The target is ribonuclease VapC from an archaeon, possibly a single domain of the protein. The binder is a helical miniprotein of 76 residues.

Target sequence: MGVKICVDTDVIIEVLRGHEPAVGHIRELEEEGATFSTTSINVFELYYGALKSRKAEQNLNSVGKLLERLVILDFTAAVAERAGEILTELEAKGRAMALRDLFIGTTALVNGYTLLTRNVEHFKRIEGLKLLTVP

Starting binder sequence: HRLTLLEVLLEMAGDRDARRFIAYTHFYFRPLSALEEELSGEERARARRFIELFEKVQAGEGTDEDEEEMEELIRQ

A model of the two together, with the target as the first chain:
Amino acid sequence: MGVKICVDTDVIIEVLRGHEPAVGHIRELEEEGATFSTTSINVFELYYGALKSRKAEQNLNSVGKLLERLVILDFTAAVAERAGEILTELEAKGRAMALRDLFIGTTALVNGYTLLTRNVEHFKRIEGLKLLTVP
Amino acid sequence: HRLTLLEVLLEMAGDRDARRFIAYTHFYFRPLSALEEELSGEERARARRFIELFEKVQAGEGTDEDEEEMEELIRQ
Repeated sequence: MGVKICVDTDVIIEVLRGHEPAVGHIRELEEEGATFSTTSINVFELYYGALKSRKAEQNLNSVGKLLERLVILDFTAAVAERAGEILTELEAKGRAMALRDLFIGTTALVNGYTLLTRNVEHFKRIEGLKLLTVP
Repeated sequence: HRLTLLEVLLEMAGDRDARRFIAYTHFYFRPLSALEEELSGEERARARRFIELFEKVQAGEGTDEDEEEMEELIRQ
């Protein structure tokens, strides 16, 4: 099907928990031929956690295997510009958004990816971003 | 030869050390992904507790009970 899916670290934890709806969503999307991505911000988070662990070498290898299955969406100048526009628009309406979510969501938006997340309420503040929820 | 995304994730799910570092990543950065009113006090306490246990275990100071609590927090 060619659907472009960006996964957030929160979805990764749900699969590792054995949460069947999350596992089932990933399975269905794979069967449909989805392209999976994550953002360089999520990559930073994964490397940070692995490096903080006692078995850092082993865990870094696991991160490497995981990242080989994902397109990495960079936080570019174009993404940064769009994120600034989104945040100022939200502030004009008396709203706010945490920067982590703003950067992740805007990266997915600019690259045309649907974001797979547990935090739909956070991300729906980004107009035009397509979202899939993990219950 | 080459695993799918799901197969890699399930392999990590069977690896206790992988589960723990991924959970640590999630709990450590979650406060940065939420505004004050978007996380409950219970959610914040759960994150702080997991971080505390993880660091204790990494320092070689964790008990069996601490390790069981870490697994419970991952499952929630």

The site is mostly helical. Target I12, I13, L16 and L66 offer aliphatic surface, F44 and Y48 offer aromatic rings, and charged residues such as R54, K55, R69 and R125 lie around them. The binder's first two helices make most of the starting contacts. All structures and binding outcomes here come from computation, and none from experiment.

Mutant 1 makes the binder substitutions I22V, H26V and R75D. Predicted affinity is essentially unchanged, and the starting design stays. The shorter V22 keeps target I13 and L16 but exchanges I12 for L46. V26 gives up the histidine's hydrogen bond to target D10 and packs against T9 as well as I13. Position 75 bonds to target R17 through its backbone, which either side chain can do.

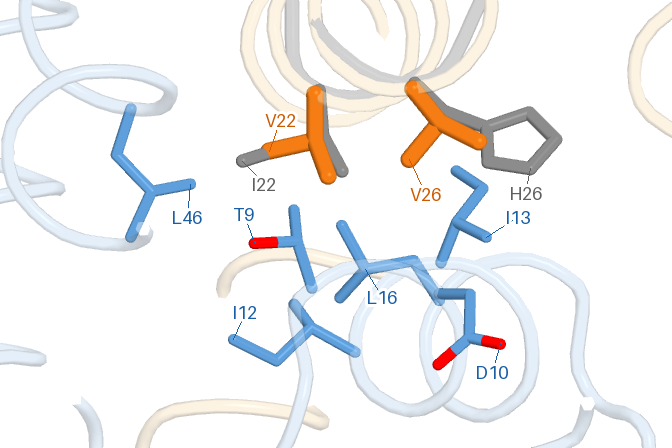
I22V and H26V near target T9, D10, I13 and L46, with old side chains gray, new ones orange and target residues blue. In every panel, a dashed line is a polar contact in that particular model; some don't hold up in repeat predictions, and the text doesn't count them.

Mutant 2 combines L3F, L5F, S33A and E38S. Predicted affinity falls sharply, and the binder has no reliable placement. L5 had rested against target F36, R69 and L70, where a phenyl ring may be too bulky. Serine at 38 cannot reproduce the glutamate's salt bridge to target R125. Either change could matter, as could those at 3 and 33.

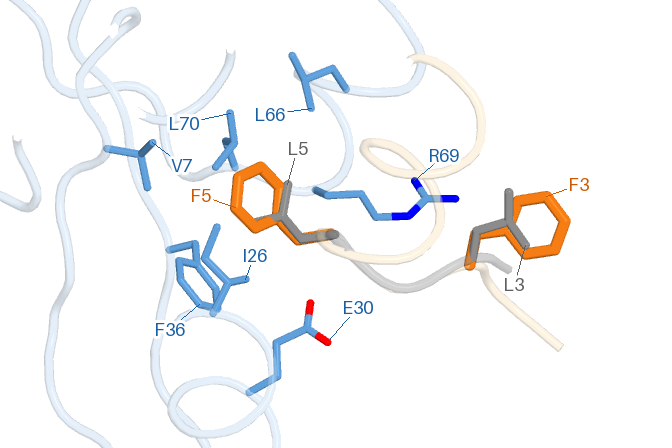
L5F and L3F beside target E30, F36, R69 and L70.

Mutant 3 carries Y24F, H26V, E65A and R75D, and is expected to enhance affinity. Y24 packed only against target K52, whereas F24 also reaches Y48 and G49. Losing the hydroxyl may let the ring settle closer to that helix. V26 and D75 behave as in mutant 1, and position 65 has no lasting contact. Y24F is a plausible contributor, although it is not isolated. All four substitutions carry forward in the best design so far.

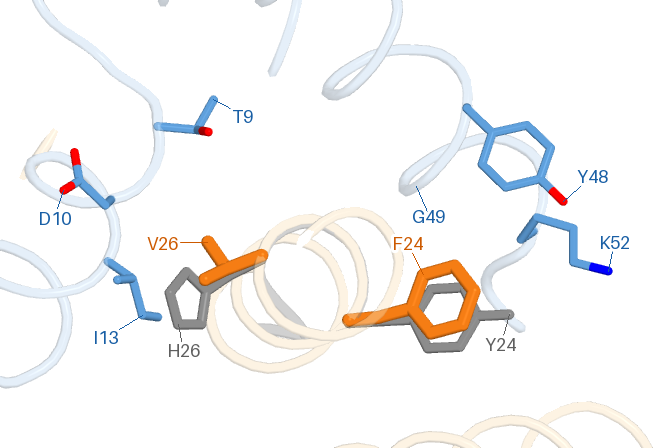
Y24F and H26V with target T9, I13, Y48, G49 and K52.

With R2K, A23L and V57S, mutant 4 has lower predicted affinity and is set aside. K2 still places a positive charge near target R69. L23 packs against target I13, which alanine only grazed, but binder I22 loses target I12. S57 makes a backbone hydrogen bond to target R54 where valine had packed against it. The lost packing may outweigh the new contacts.

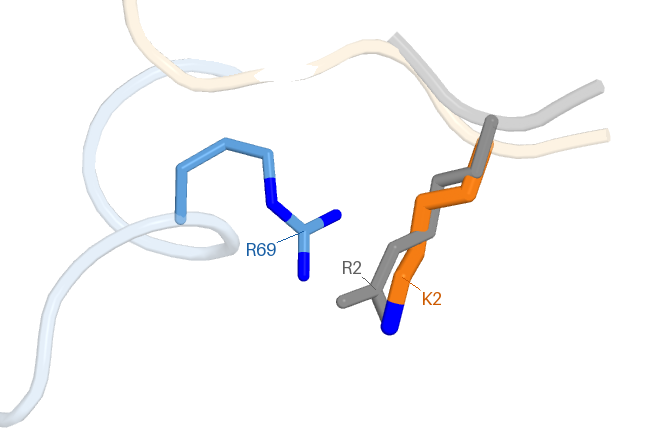
R2K next to target R69.

Mutant 5 introduces L5A, R19Q, Y28F and F29L. The expected reduction in affinity is large, and no dependable complex emerges. Alanine removes most of the side chain that met target F36 and L70. Position 28 loses the hydroxyl suited to hydrogen bonding with target Y48, and position 29 loses the ring that lay against F44, E45 and Y48. R19 had bonded to the backbone of target L16. Several contacts are at stake together, so their shares are unknown.

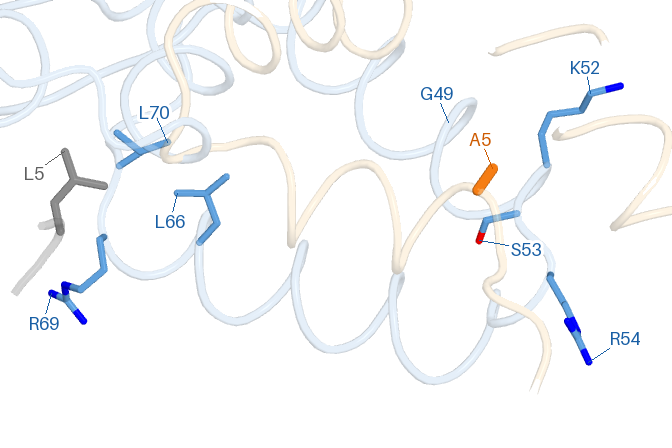
L5A, overlaid on the earlier pose, with target L66, R69 and L70 among the residues drawn.

In mutant 6, L5A accompanies L9Q, M12E and S33L. Predicted affinity falls steeply, with the binding position left uncertain. Binder L9 and M12 had covered target L16 and L66, and L9 also met V15. Burying an amide and a carboxylate against such nonpolar residues would probably be costly. Leucine also adds bulk where the small S33 sat by target R100 and H122.

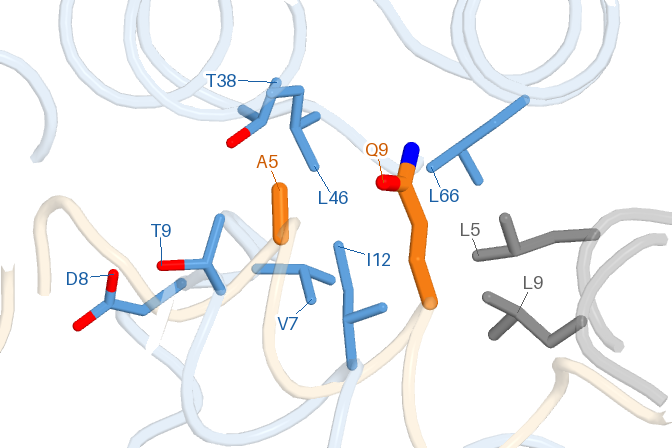
L5A and L9Q, overlaid on the earlier pose, with target I12, L46 and L66.

Mutant 7 has R20F, Q58T and D64E. Predicted affinity rises, making this the best design so far. F20 brushes target R54, while the arginine had no steady partner. T58 trades packing on target S53 for light contact along K52 to R54, and E64 has no stable target contact. Removing a positive charge near target R54 might help, but these faint contacts do not clearly explain the gain.

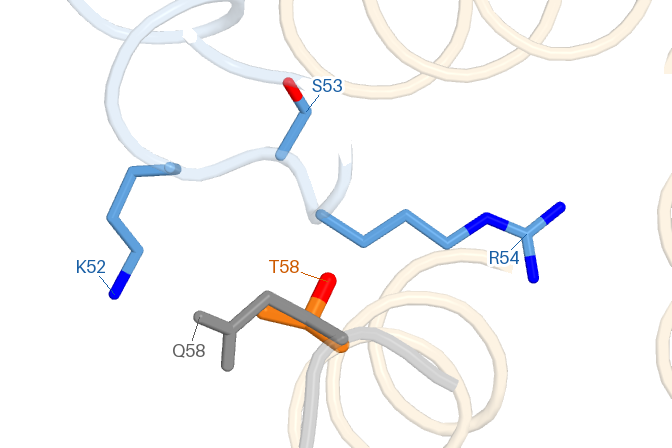
Q58T beside target K52, S53 and R54.

T4M alone makes mutant 8, and it is expected to reduce affinity greatly. The model finds no convincing pose. T4 only skimmed target E30 and R69, so its contacts do not account for this. Threonine just before a helix often caps it, and methionine might disturb the start of the helix that carries binder L5 and L6.

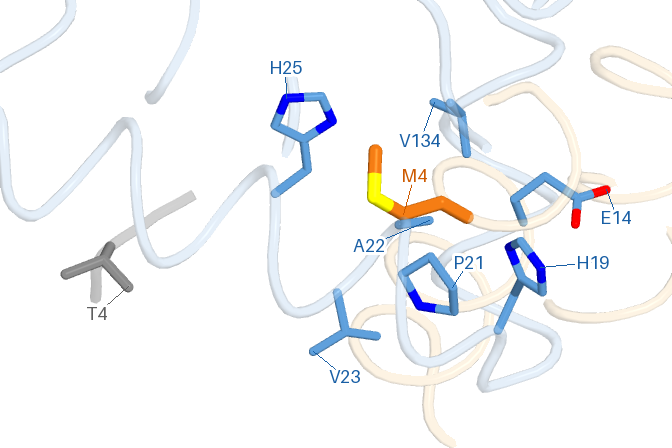
T4M, overlaid on the earlier pose, with target E14, H19, P21 and V23.

Mutant 9 tests I22V by itself. Predicted affinity holds about level, and I22 is retained. Valine loses target I12 but keeps I13 and L16, while neighbouring binder F21 picks up target L46. As in mutant 1, this nonpolar patch appears to accept either branched side chain.

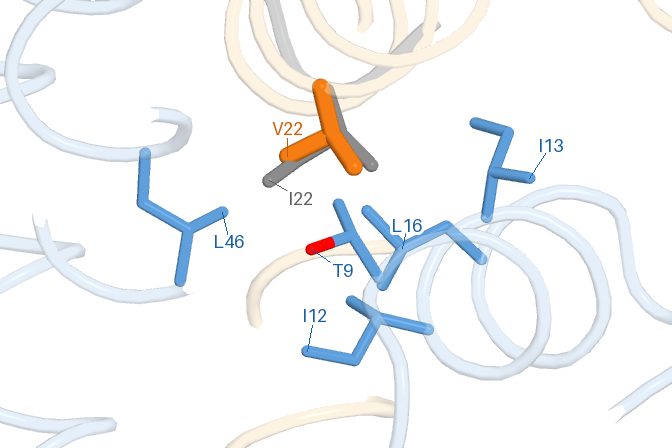
I22V among target I12, I13, L16 and L46.

Mutant 10 brings together R19H, I22Y, F29Q and E38I. Predicted affinity falls a long way, and the binder cannot be placed with confidence. Tyrosine is much larger than either residue tolerated at 22 and may crowd target I12, I13 and L16. Glutamine replaces the ring against target F44 and Y48, and isoleucine cannot pair with R125. R19's packing on target L16 is also at risk. No single cause can be separated.

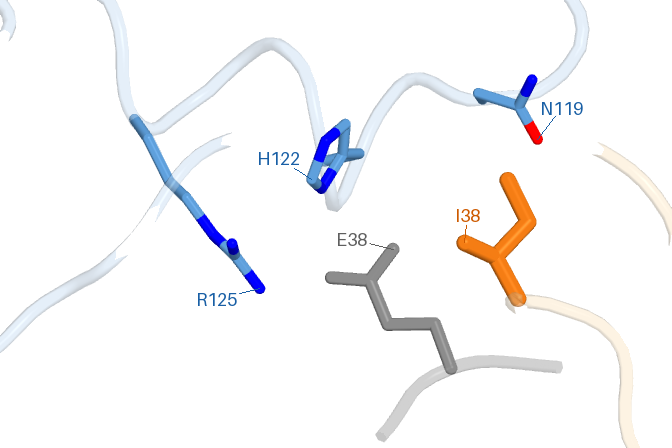
E38I, overlaid on the earlier pose, near target N119, H122 and R125.

Mutant 11 is the single substitution R30L. It is expected to enhance affinity and becomes the best design so far. Binder R30 sat close to target R118, putting two positive charges together. L30 makes no steady target contact, so relief of that repulsion is the likely explanation. Nearby, binder L32 gains a hydrogen bond between its backbone and that of target R100. A substitution can apparently help without adding a contact of its own.

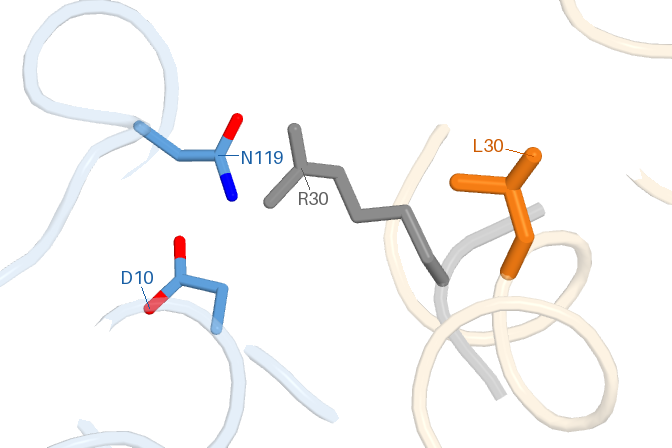
R30L with target D10 and N119.

For mutant 12, with L6A, E11L, L32E and F54Y, predicted affinity falls. A6 keeps its backbone bond to target E30 and its contact with R27, but no longer reaches I26. L11 forfeits a salt bridge to target K65. E32 loses the backbone bond to target R100 and lies near the acidic D101, while Y54 keeps target S53 but loses K52. These losses seem to exceed small gains elsewhere, and mutant 11 remains the reference.

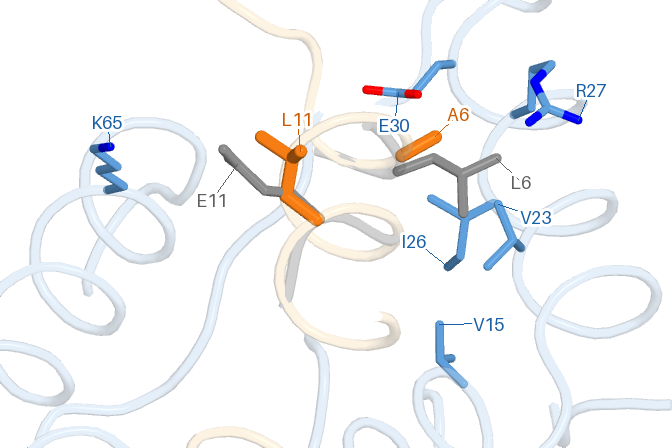
L6A and E11L near target I26, R27, E30 and K65.

Mutant 13 contains L9T, F21Y, L32F and S33L. It is expected to reduce affinity severely and yields no trustworthy pose. Threonine is shorter and more polar than the leucine that met target V15, L16 and L66. F21 fitted against target G49, A50, N59 and V63, where there may be little room for a hydroxyl. Larger residues at 32 and 33 could also crowd target R100.

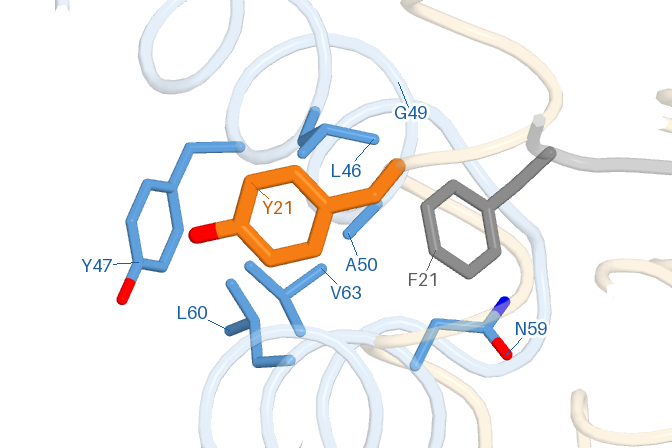
F21Y, overlaid on the earlier pose, among target G49, A50, N59 and V63.

A18V, F20R and E38P form mutant 14, whose predicted affinity drops markedly. V18 makes only glancing contacts with target L16, N59 and S62. R20 loses the light touch on target R54, and binder D17 loses its salt bridge to the same residue. P38 abandons the salt bridge to target R125. The loss of these charge pairs is a reasonable explanation, though proline may also reshape the loop.

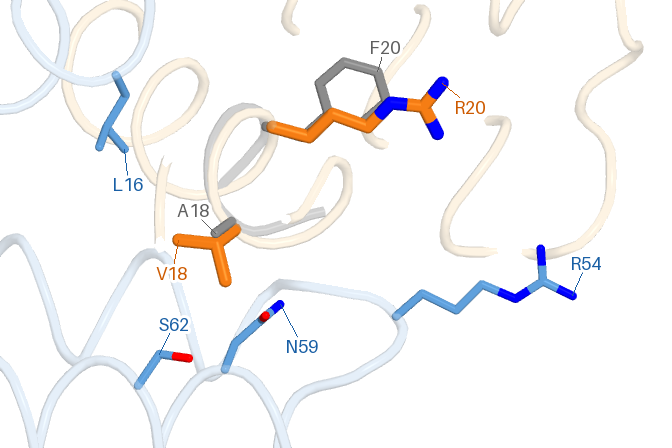
A18V and F20R with target L16, R54, N59 and S62.

Mutant 15 makes L10Q, P31E and E71D. Predicted affinity rises, and all three pass into the best design so far. Q10 lightly touches target V23 and R27, while positions 31 and 71 have no steady contact before or after. Elsewhere, binder V26 gains packing on target D10 and binder E38 on H122, but some hydrogen bonds disappear. The contacts leave the result largely unexplained. Replacing a proline within the second helix may favor a better backbone shape.

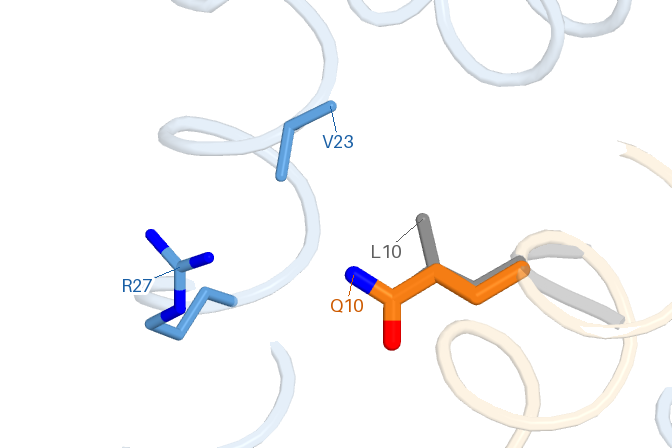
L10Q beside target V23 and R27.

Mutant 16 combines E38D, S40P and F54Y, and predicted affinity falls substantially. D38 keeps the negative charge but loses both target H122 and the salt bridge to R125, suggesting that glutamate's extra length matters. P40 has no steady target contact, yet may constrain the same loop. Y54 loses target K52, as it did in mutant 12.

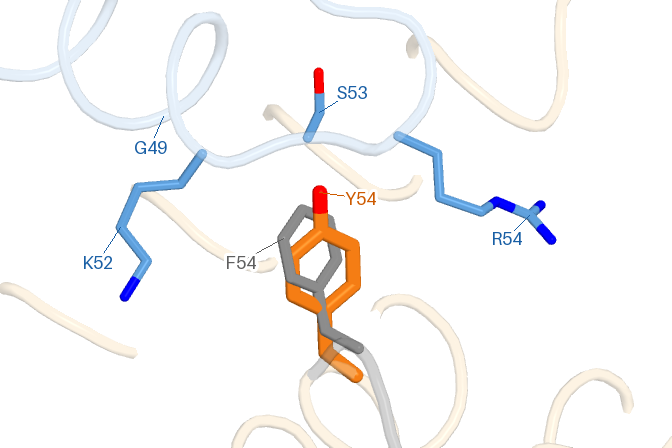
F54Y near target K52, S53 and R54.

Mutant 17, with D17S, A18G and L35H, is expected to reduce affinity. S17 forms a hydrogen bond to target N59 in place of salt bridges to R54 and K55. G18 keeps the same faint contacts, though glycine tends to loosen a helix. H35 leaves target A96, M97 and A98 to bond with D101 and H122. The new hydrogen bonds apparently do not repay the lost charge pairing and nonpolar packing.

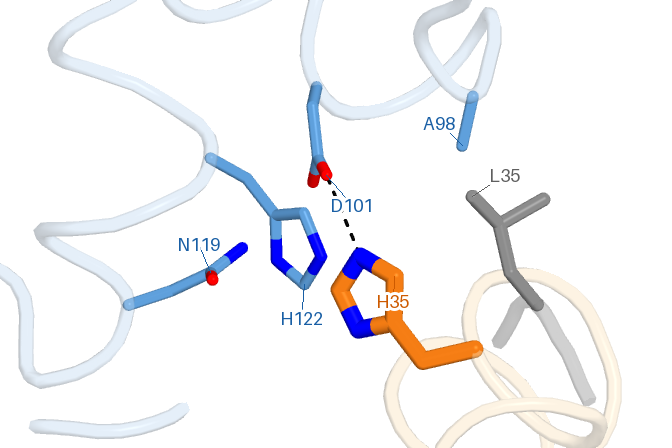
L35H, with the old binder overlaid on the new pose, near target A98, D101 and H122.

The best design overall is mutant 15, with a confidently modelled interface and much higher predicted affinity than the start. It carries L10Q, R20F, Y24F, H26V, R30L, P31E, Q58T, D64E, E65A, E71D and R75D.

Final binder sequence: HRLTLLEVLQEMAGDRDARFFIAFTVFYFLELSALEEELSGEERARARRFIELFEKVTAGEGTEADEEEMDELIDQ

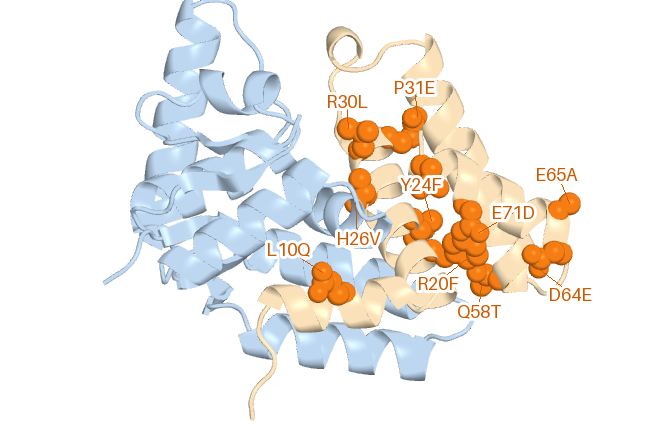
The final complex, with the target pale blue, the binder pale orange and side chains that differ from the start as orange spheres.

The predictions favor a nonpolar core with well-placed acidic residues at its edges. On the first helix, binder L5, L6, L9 and M12 supply aliphatic side chains for the surface around target L16, I26, F36 and L66. On the second, isoleucine or valine at 22 and valine at 26 suit target I13, while phenylalanines at 21, 24 and 29 cover the helix running from target F44 to K52. Binder L35 and F54 extend the packing, and position 33 is best left small. Binder D17 pairs with target R54 and K55, and position 38 seems to need glutamate to reach target R125.

The predictions argue against arginine at binder position 30 and methionine at 4, both tested in isolation. They also disfavor polar residues in the nonpolar core, resizing L5, and tyrosine at 21, 22 or 54, but those preferences are inferred from mutants carrying several substitutions.